Shaping a nanobody against a PadR regulator

Our target is a PadR family transcriptional regulator from Bacteroidota. The site we are looking at combines a helical surface with a neighboring pair of strands and their connecting turn.

Here is the target: MKNEFLKNWETQLKKGLLPYFVLRALEGQERYGYELIQHLKDDFNTEVTESTMYPLLTRLQKEELLVSKWIEQPTGIPRKYYYISDHGRANLAEMKKSIDENLTK

And here is our starting nanobody: QVQLQESGGGLVQAGGSLRLSCAASGSISDVELITWYRQAPGKQREWVATMMDDGSTKYASSVEGRFTLSRDNAKNTVYLQMNSLKPEDTAVYYCNLELEMKQYWGQGTQVTVSS

Co-folded model of the target and the binder:
């Protein structure tokens, strides 16, 4: 039997941090949905599915923490890119402060 | 899971018109991208046209001005109106929908334009 307590705890922890991970991924550059999934896996060791990512991006857009734009591609088919907003940057700064104050003692 | 079925293909003389349909098994109201591709015998599949979820459209230069995308959300159907058809438009045409960051494909419909 694997350690179910730690697995469940890590799952809940990462779910709570997903908005933070997404805003961090967008802090330096715009990204499309699959890039966000890959970035969370590579840089935050967090695997998410499209069925998790899509509702999250929709909610963050409703909260005005990010915006999206259709960007022309060389293939001719536009791609939807997500950009952190000024409101998103302000919230990200508060999230970083909260993490530093509560989790790094 | 969404299933797609193209229809409306067939044989037409150059200069003629066809309307392709792509019927979805579920709601298309939240579809982010609607794309038509085509593949002629012995050639690679090529992009034809795309409609984004804000209603804007883009067309390949080879079909712009002749082809028009539209959608009917009430019927869960996407259309490609093809006017002024040329023999070069002969291909199997495929419908593709992107919904919740997943792509769904139809089986294709044959369009043959005789000279």
């Amino acid at each position: 039997m694997k350690n179910e307590f730690l697995k469940n705890w890590e799952t809940q922890l990462k779910k709570g941090l997903l908005p933070y991970f997404v805003l961090r991924a967008l802090e330096g550059q715009e990204r499309y949905g699959y890039e966000l999934i890959q970035h969370l896996k590579d840089d935050f060791n967090t695997e998410v599915t499209e069925s998790t990512m899509y509702p999250l991006l929709t909610r963050l857009q409703k909260e005005e923490l990010l915006v999206s734009k259709w960007i022309e591609q060389p293939t001719g088919i536009p791609r939807k890119y997500y950009y952190i907003s000024d409101h998103g940057r302000a919230n990200l700064a508060e999230m970083k402060k909260s993490i530093d104050e509560n989790l790094t003692k | 899971q969404v299933q797609l079925q193209e229809s409306g293909g067939g044989l037409v003389q150059a200069g003629g018109s066809l309307r392709l349909s792509c019927a979805a098994s579920g709601s298309i109201s939240d579809v982010e991208l609607i794309t038509w591709y085509r593949q002629a015998p012995g050639k690679q599949r090529e992009w034809v046209a795309t409609m984004m979820d804000d209603g804007s459209t883009k067309y390949a230069s080879s079909v712009e001005g002749r082809f028009t995308l539209s959608r009917d959300n009430a019927k869960n159907t996407v259309y490609l109106q093809m006017n002024s058809l040329k023999p070069e438009d002969t291909a199997v045409y495929y419908c593709n929908l992107e919904l919740e960051m997943k792509q769904y494909w139809g089986q294709g419909t044959q369009v043959t334009v005789s000279s």

Numbering runs sequentially along each chain, without an antibody scheme. The binder's CDR3 loop meets the target's helical Glu50, Met53 and Tyr54. CDR1 and CDR2 gather around target Trp70, with CDR2 also reaching Glu72, Pro78 and Lys80, while the framework covers target Gly76 and Ile77.

All the structures and binding effects here are computed, and none is measured. Each step makes substitutions in the running best binder, and the contact partners I name belong to the target.

We begin with p.Glu100Asp, in CDR3, where the glutamate rests against Tyr54. With this substitution applied, binding is predicted to be greatly reduced, and the nanobody can no longer be placed reliably. Aspartate keeps the charge but is one carbon shorter, so it may lack the reach to lie against the ring. We keep the starting design.

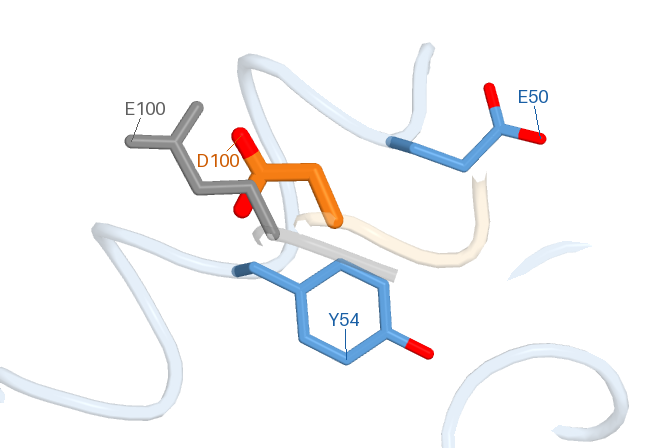
Here is p.Glu100Asp near target Glu50 and Tyr54, with the old side chain gray, the new one orange and target residues blue. Only one of the repeated predictions is pictured each time, with dashes for its possible hydrogen bonds; the discussion ignores those that don't recur across predictions.

Step two combines p.Glu32Asn, p.Met52Ile and p.Lys102Tyr. Glu32 touches Tyr54 and Trp70 and forms a salt bridge with Lys80, Met52 lies against Trp70 and Pro78, and Lys102 meets Glu50. Looking at this trio, the computed verdict is unfavorable, so we drop it. No dependable pose emerges. Removing charges or introducing a branched side chain could each be responsible.

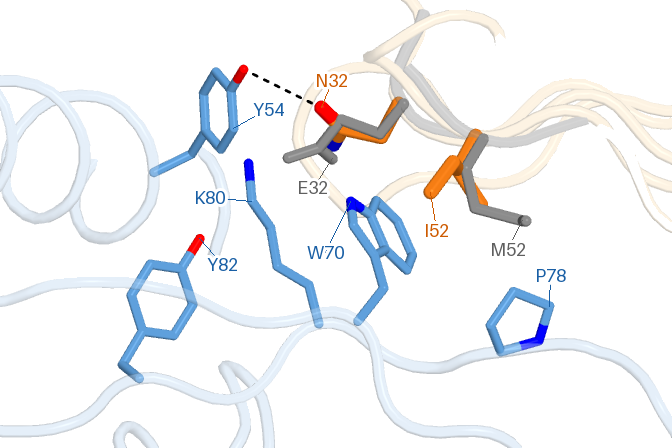
We see p.Glu32Asn and p.Met52Ile with target Tyr54, Trp70, Pro78 and Lys80.

Step three is p.Ser29Ala, at a CDR1 serine with no stable contact. Set against the running best, its predicted binding is judged about equivalent. Alanine finds no partner either, suggesting that the hydroxyl matters little. Serine stays.

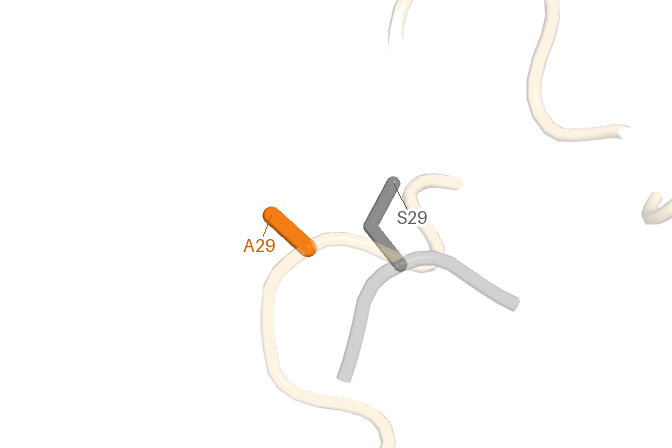
This is p.Ser29Ala, with no target residue close enough to draw.

Step four brings p.Met52Phe, p.Asp53Glu and p.Leu99Lys. Met52 touches Trp70 and Pro78, while Leu99 has no steady partner. Asp53 lies against Trp70, hydrogen-bonds to it and forms a salt bridge with Lys80. In the model, this variant behaves as a severely compromised binder and is discarded. Its placement is uncertain. A rigid ring or a longer acid might upset the fit around Trp70.

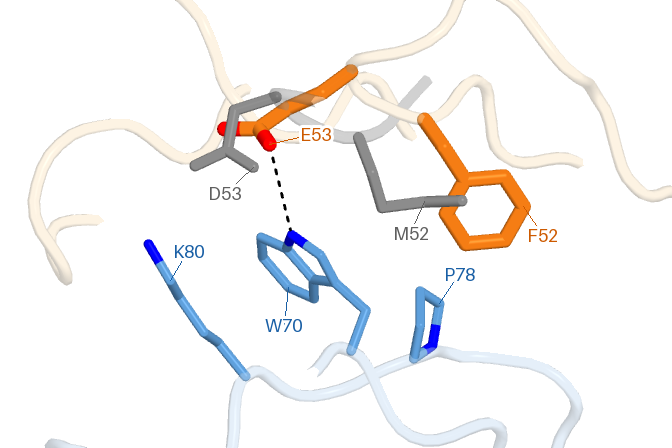
Here are p.Asp53Glu and p.Met52Phe beside target Trp70, Pro78 and Lys80.

Step five, p.Glu100His, returns to the glutamate on Tyr54. With histidine in place, binding is expected to be enhanced, and this becomes the running best. Histidine touches the same tyrosine. Its flat, largely neutral ring probably suits an aromatic neighbor better than either acid does, especially with the target's negative Glu50 nearby.

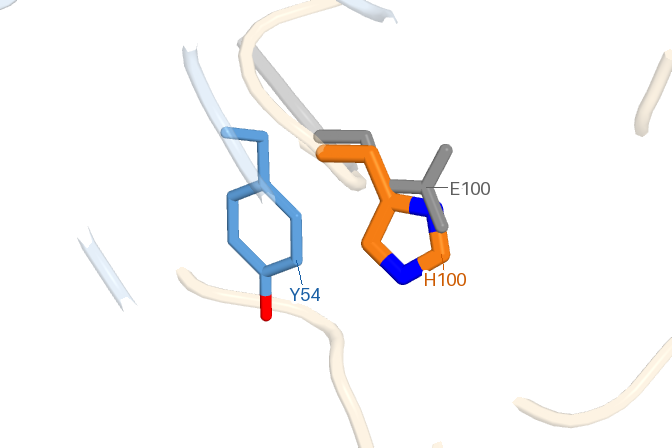
We see p.Glu100His beside target Tyr54.

Step six is p.Thr35Phe, where the threonine only grazes Ile77. Here the predicted binding verdict is strongly unfavorable, so threonine stays. The complex has no convincing arrangement. A light contact need not mean spare room, and the large ring may simply not fit.

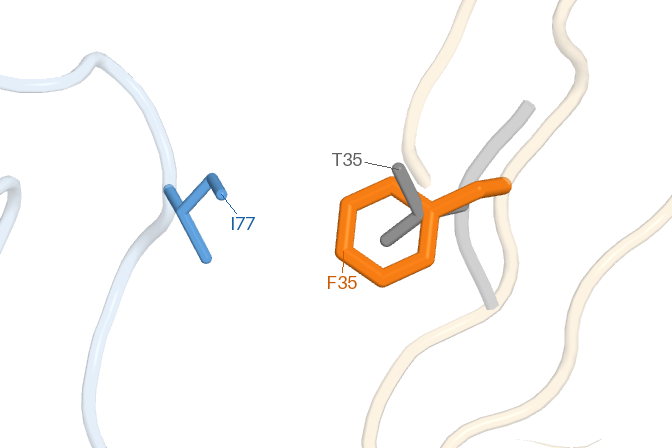
This is p.Thr35Phe beside target Ile77.

Step seven joins p.Ser56Ala, p.Leu99Lys and p.His100Lys. Of the old residues, only His100 has a steady partner, Tyr54. Compared with the running best, modelled binding is judged worse, and we keep none of them. Lys100 still reaches Tyr54 and the other two remain out of contact, while binder Lys58 loses its packing against Glu72. Giving up the histidine ring is a plausible cost, though it is not isolated here.

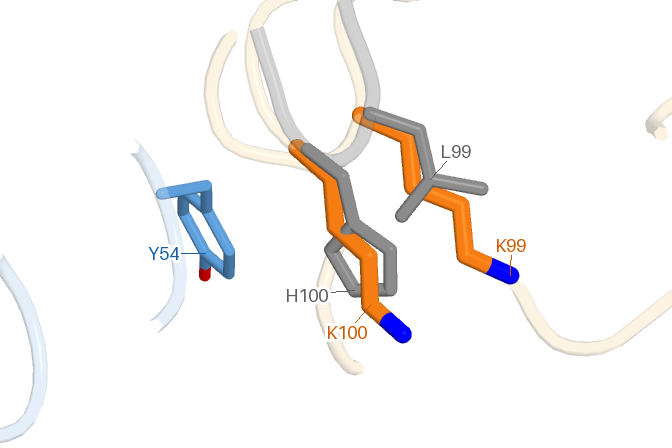
Here are p.His100Lys and p.Leu99Lys with target Tyr54.

Step eight combines p.Leu33His, p.Asp54Asn and p.Thr57Ile. Leu33 rests on Trp70, Asp54 just brushes it, and Thr57 has no stable contact. This variant behaves as an improved binder in the prediction, and all three substitutions enter the running best. His33 and Asn54 both lie against Trp70, while Ile57 finds no partner. Elsewhere, binder Trp47 gains Pro78 and Lys102 hydrogen-bonds to Ser51, but Glu32 lets go of Tyr54, Trp70 and Lys80. A neutral amide may settle beside tryptophan more easily than an acid, but the credit belongs to the group.

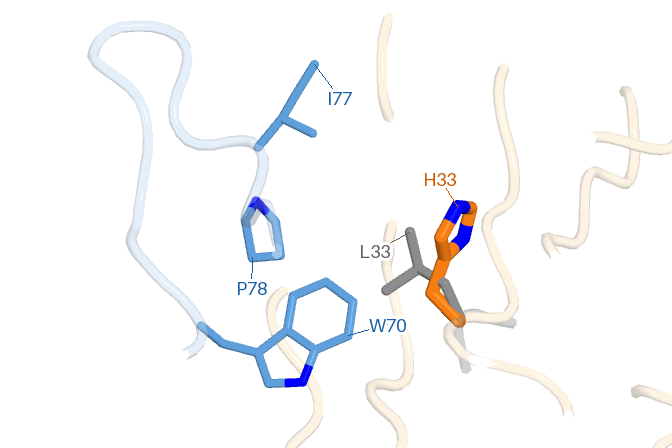
We see p.Leu33His with target Trp70, Ile77 and Pro78.

Step nine repeats p.Ser29Ala on this new background, where serine still lacks a partner. With it applied, predicted binding is roughly maintained. Alanine again makes no lasting contact, and the running best is unchanged.

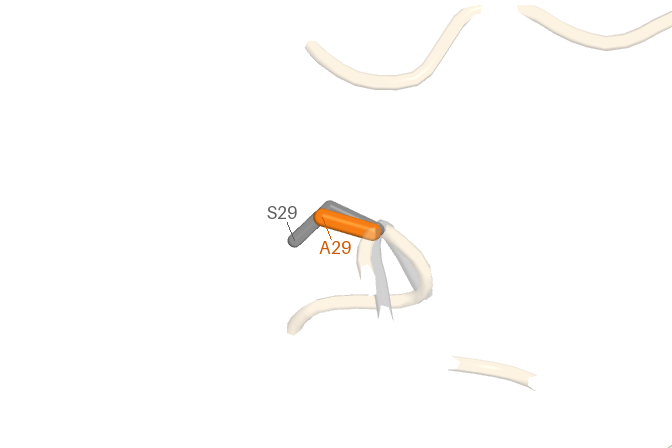
This is p.Ser29Ala, with no target residue within drawing range.

Step ten is p.Glu98Gln, at a CDR3 glutamate with no steady hold on the target. Looking at this substitution, the computed verdict is strongly unfavorable, and glutamate stays. No reliable pose remains, and the contacts do not explain why. Perhaps the charge helps shape the loop.

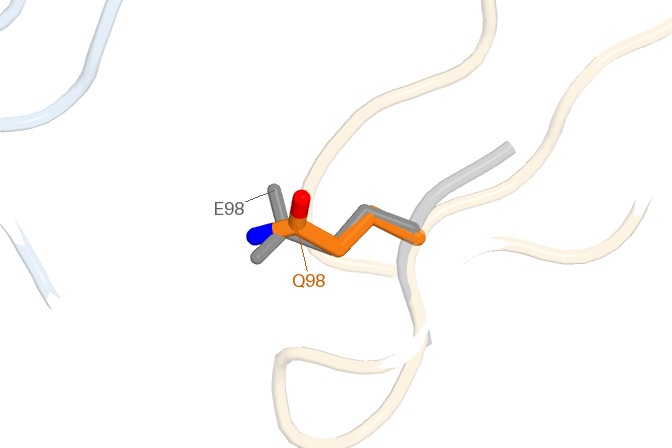
Here is p.Glu98Gln, with no target residue near enough to show.

Step eleven is p.Asp30Gly, at a CDR1 aspartate that also lacks a stable partner. Against the running best, its predicted binding is judged worse, so we leave it behind. Glycine makes no steady contact either, which leaves the loss unexplained, although it might loosen the loop.

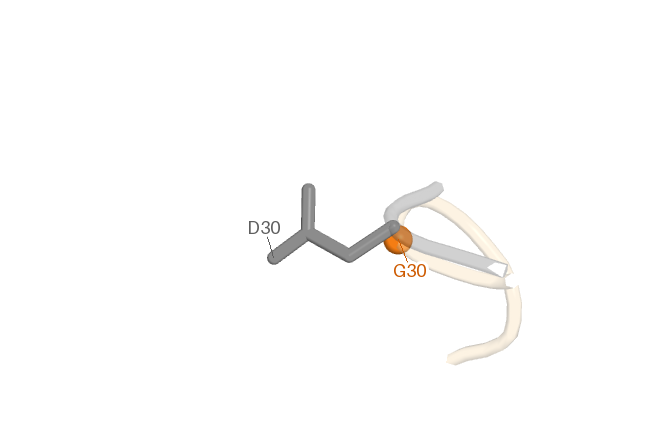
We see p.Asp30Gly, with no target residue close enough to appear.

Step twelve brings p.Asp30Asn, p.Thr50Ile and p.Asp53Ile. Asp30 has no regular partner, Thr50 sits against Pro78, and Asp53 holds Trp70 and Lys80. The modelled variant behaves as a much poorer binder and is dropped. It cannot be positioned with confidence. Isoleucine can supply neither the hydrogen bond nor the salt bridge of Asp53, which probably contributes.

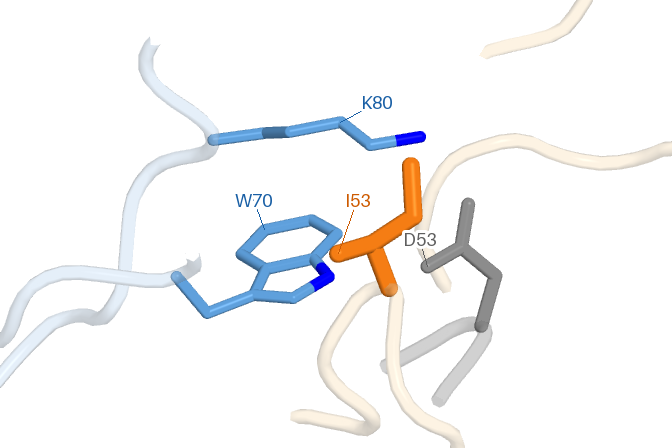
Here p.Asp53Ile is overlaid on the earlier design's pose, beside target Trp70 and Lys80.

Step thirteen pairs p.Asp53Glu with p.Lys102Thr. The aspartate engages Trp70 and Lys80, and the lysine touches Glu50 and hydrogen-bonds to Ser51. With both applied, binding is expected to fall sharply, so neither stays. There is no trustworthy pose to inspect. Glutamate may carry its charge too far out, and threonine offers neither lysine's reach nor its positive charge near Glu50.

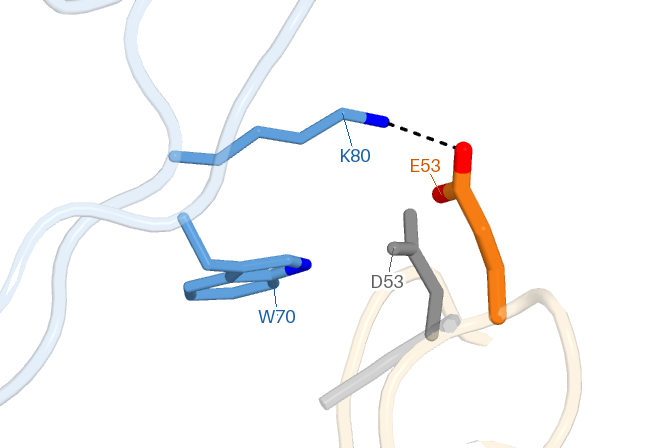
This is p.Asp53Glu with target Trp70 and Lys80.

Step fourteen combines p.Asp53Trp and p.Met101Phe. Asp53 links Trp70 and Lys80, while Met101 nestles among Gly33, Ile37, Glu50, Met53, Tyr54 and Leu57. For this pair, the predicted verdict is heavily unfavorable, and we discard it. The binding geometry is unresolved. Tryptophan removes the charge pairing, and phenylalanine may be too bulky for a pocket that accepts flexible methionine.

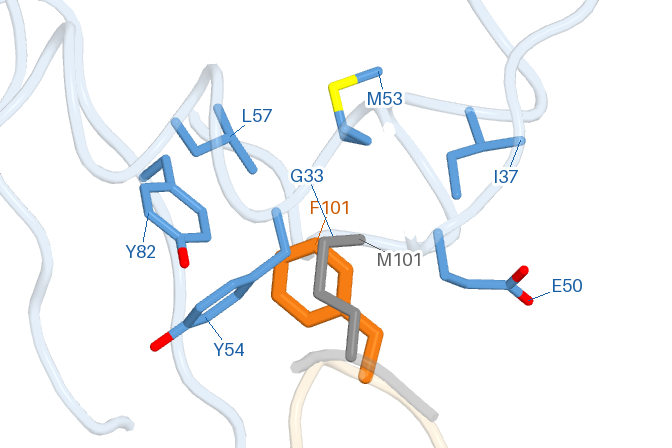
We see p.Met101Phe among target Gly33, Ile37, Glu50, Met53, Tyr54 and Leu57.

Step fifteen makes p.Thr50Pro and p.Lys58Arg in CDR2. Both old residues touch Pro78, and Lys58 forms a salt bridge with Glu72. Weighed against the running best, computed binding is judged far worse, so both originals stay. No clear pose is found. Arginine preserves the charge, so I suspect proline distorts the backbone, but the pair does not separate the two effects.

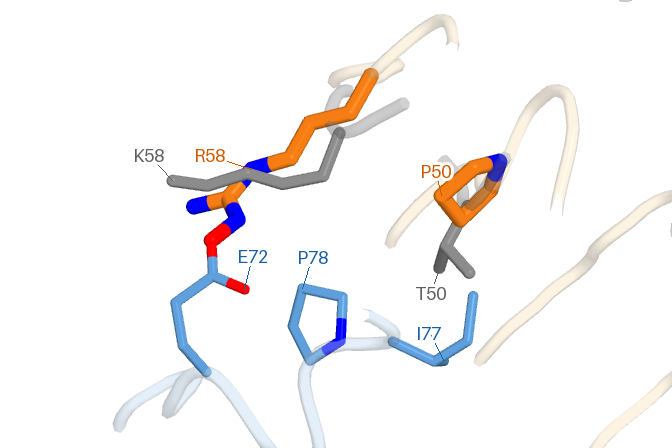
Here are p.Lys58Arg and p.Thr50Pro with target Glu72, Ile77 and Pro78.

Step sixteen pairs p.Asn54Asp with p.His100Lys, at residues resting on Trp70 and Tyr54 respectively. This variant is predicted to behave as a badly compromised binder, and we set it aside. Asp54 only skims Trp70, while Lys100 still contacts Tyr54. Both substitutions put a charge beside an aromatic ring, where largely neutral side chains seem to do better at these two positions.

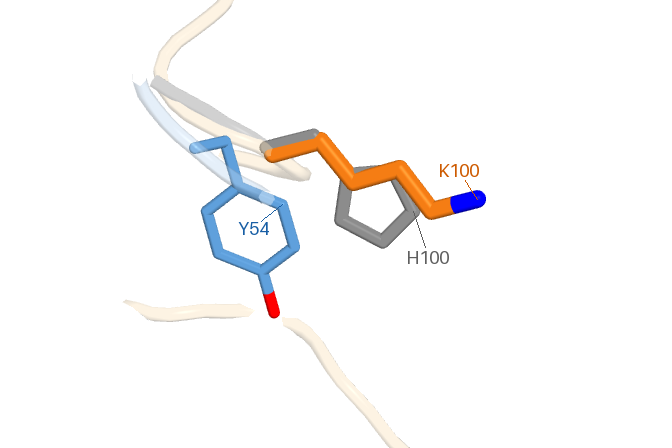
This is p.His100Lys beside target Tyr54.

Step seventeen combines p.Leu99Lys and p.Met101Leu. Leu99 has no stable contact, and Met101 occupies the helical pocket around Met53 and Tyr54. With these applied, predicted binding is enhanced, and both join the running best. Lys99 finds no steady partner. Leu101 keeps Glu50, Met53 and Tyr54 but gives up Gly33, Ile37 and Leu57, so the contacts alone do not explain the gain. Leucine may sacrifice less flexibility on binding, or lysine may suit an exposed position. Neither is tested alone.

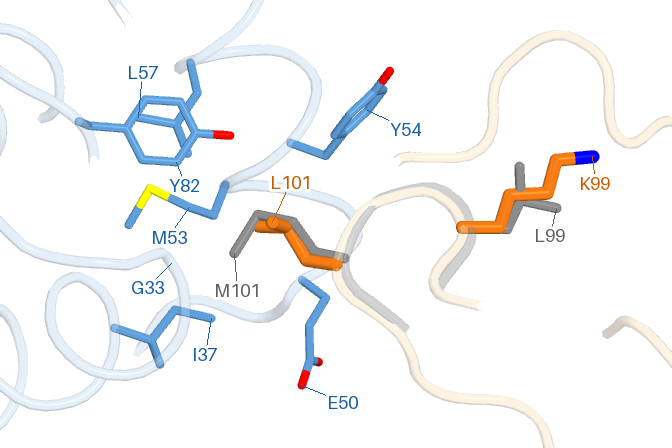
We see p.Met101Leu and p.Leu99Lys with target Gly33, Ile37, Glu50, Met53, Tyr54 and Leu57.

Step eighteen brings p.Asp53Phe and p.Lys102Ser. Asp53 still engages Trp70 and Lys80, while Lys102 now touches just Glu50. Looking at these substitutions, the modelled verdict is strongly unfavorable, and we keep neither. The nanobody's position becomes uncertain. Each removes a charge that complements its target neighbor, a likely source of the loss.

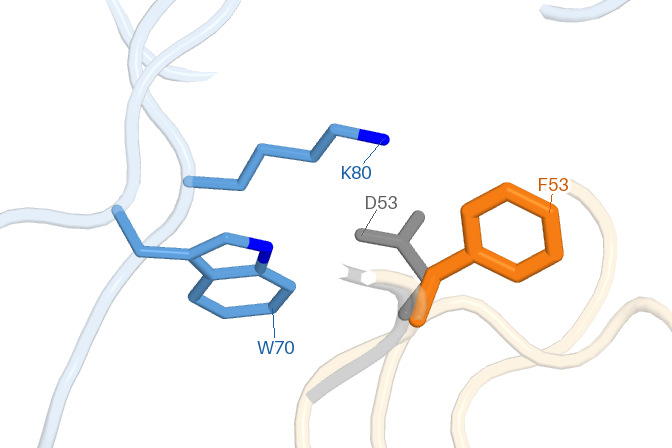
Here p.Asp53Phe is overlaid on the earlier design's pose, beside target Trp70 and Lys80.

Step nineteen pairs p.Met52Phe with p.Asp53Asn. Both old residues touch Trp70, with Met52 also on Pro78 and Asp53 paired with Lys80. Compared with the running best, predicted binding is judged far worse, and the pair is dropped. No secure pose emerges. Asparagine has nearly aspartate's shape but cannot form the salt bridge, and phenylalanine may also crowd Trp70.

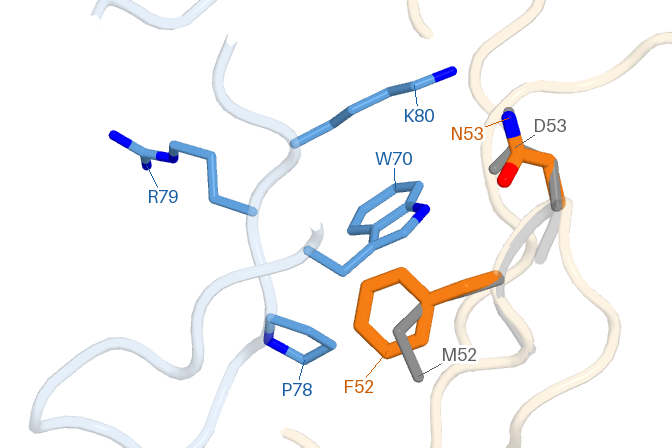
We see p.Met52Phe and p.Asp53Asn on the earlier design's pose, with target Trp70, Pro78, Arg79 and Lys80.

The overall best is therefore the design from step seventeen, carrying p.Leu33His, p.Asp54Asn, p.Thr57Ile, p.Leu99Lys, p.Glu100His and p.Met101Leu. Its predicted binding is far better than that of the starting design, and its interface is modelled with confidence.

Here is its sequence: QVQLQESGGGLVQAGGSLRLSCAASGSISDVEHITWYRQAPGKQREWVATMMDNGSIKYASSVEGRFTLSRDNAKNTVYLQMNSLKPEDTAVYYCNLEKHLKQYWGQGTQVTVSS

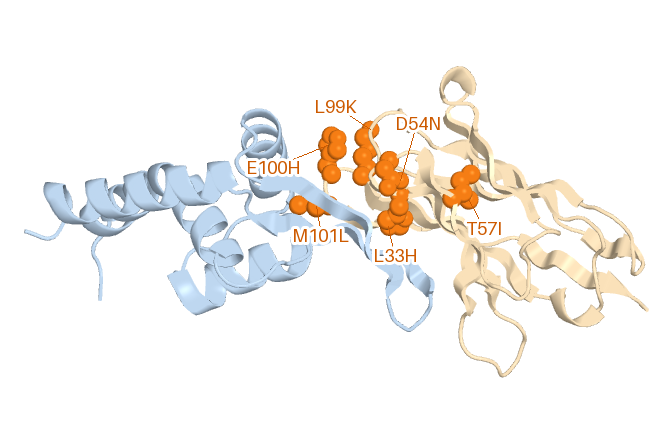
The whole final complex shows the target in pale blue, the binder in pale orange and the side chains that differ from the start as orange spheres.

So what does this target want? Along its strands, the predictions favor surrounding Trp70 with the binder's His33, flexible Met52, short acidic Asp53 and neutral Asn54. Asp53 also pairs with target Lys80, and every variant replacing it fares far worse, though always alongside other substitutions. Binder Trp47 and Thr50 cover the region around target Pro78, and Lys58 supplies a positive charge for Glu72.

On the helical side, the predictions favor histidine at binder position 100 against Tyr54, the one gain traced to a single substitution. Next to it, they favor a medium-sized hydrophobic residue at 101, with leucine in the best design, and a long, positive lysine at 102 beside Glu50.

They argue against an acid at binder position 100 and a large ring at 35. Less directly, through combined substitutions, they discourage phenylalanine at 52 or 101, lysine at 100 and proline at 50. And they favor keeping the binder's Glu98 and Asp30, because a residue with no steady target contact is not always free to change.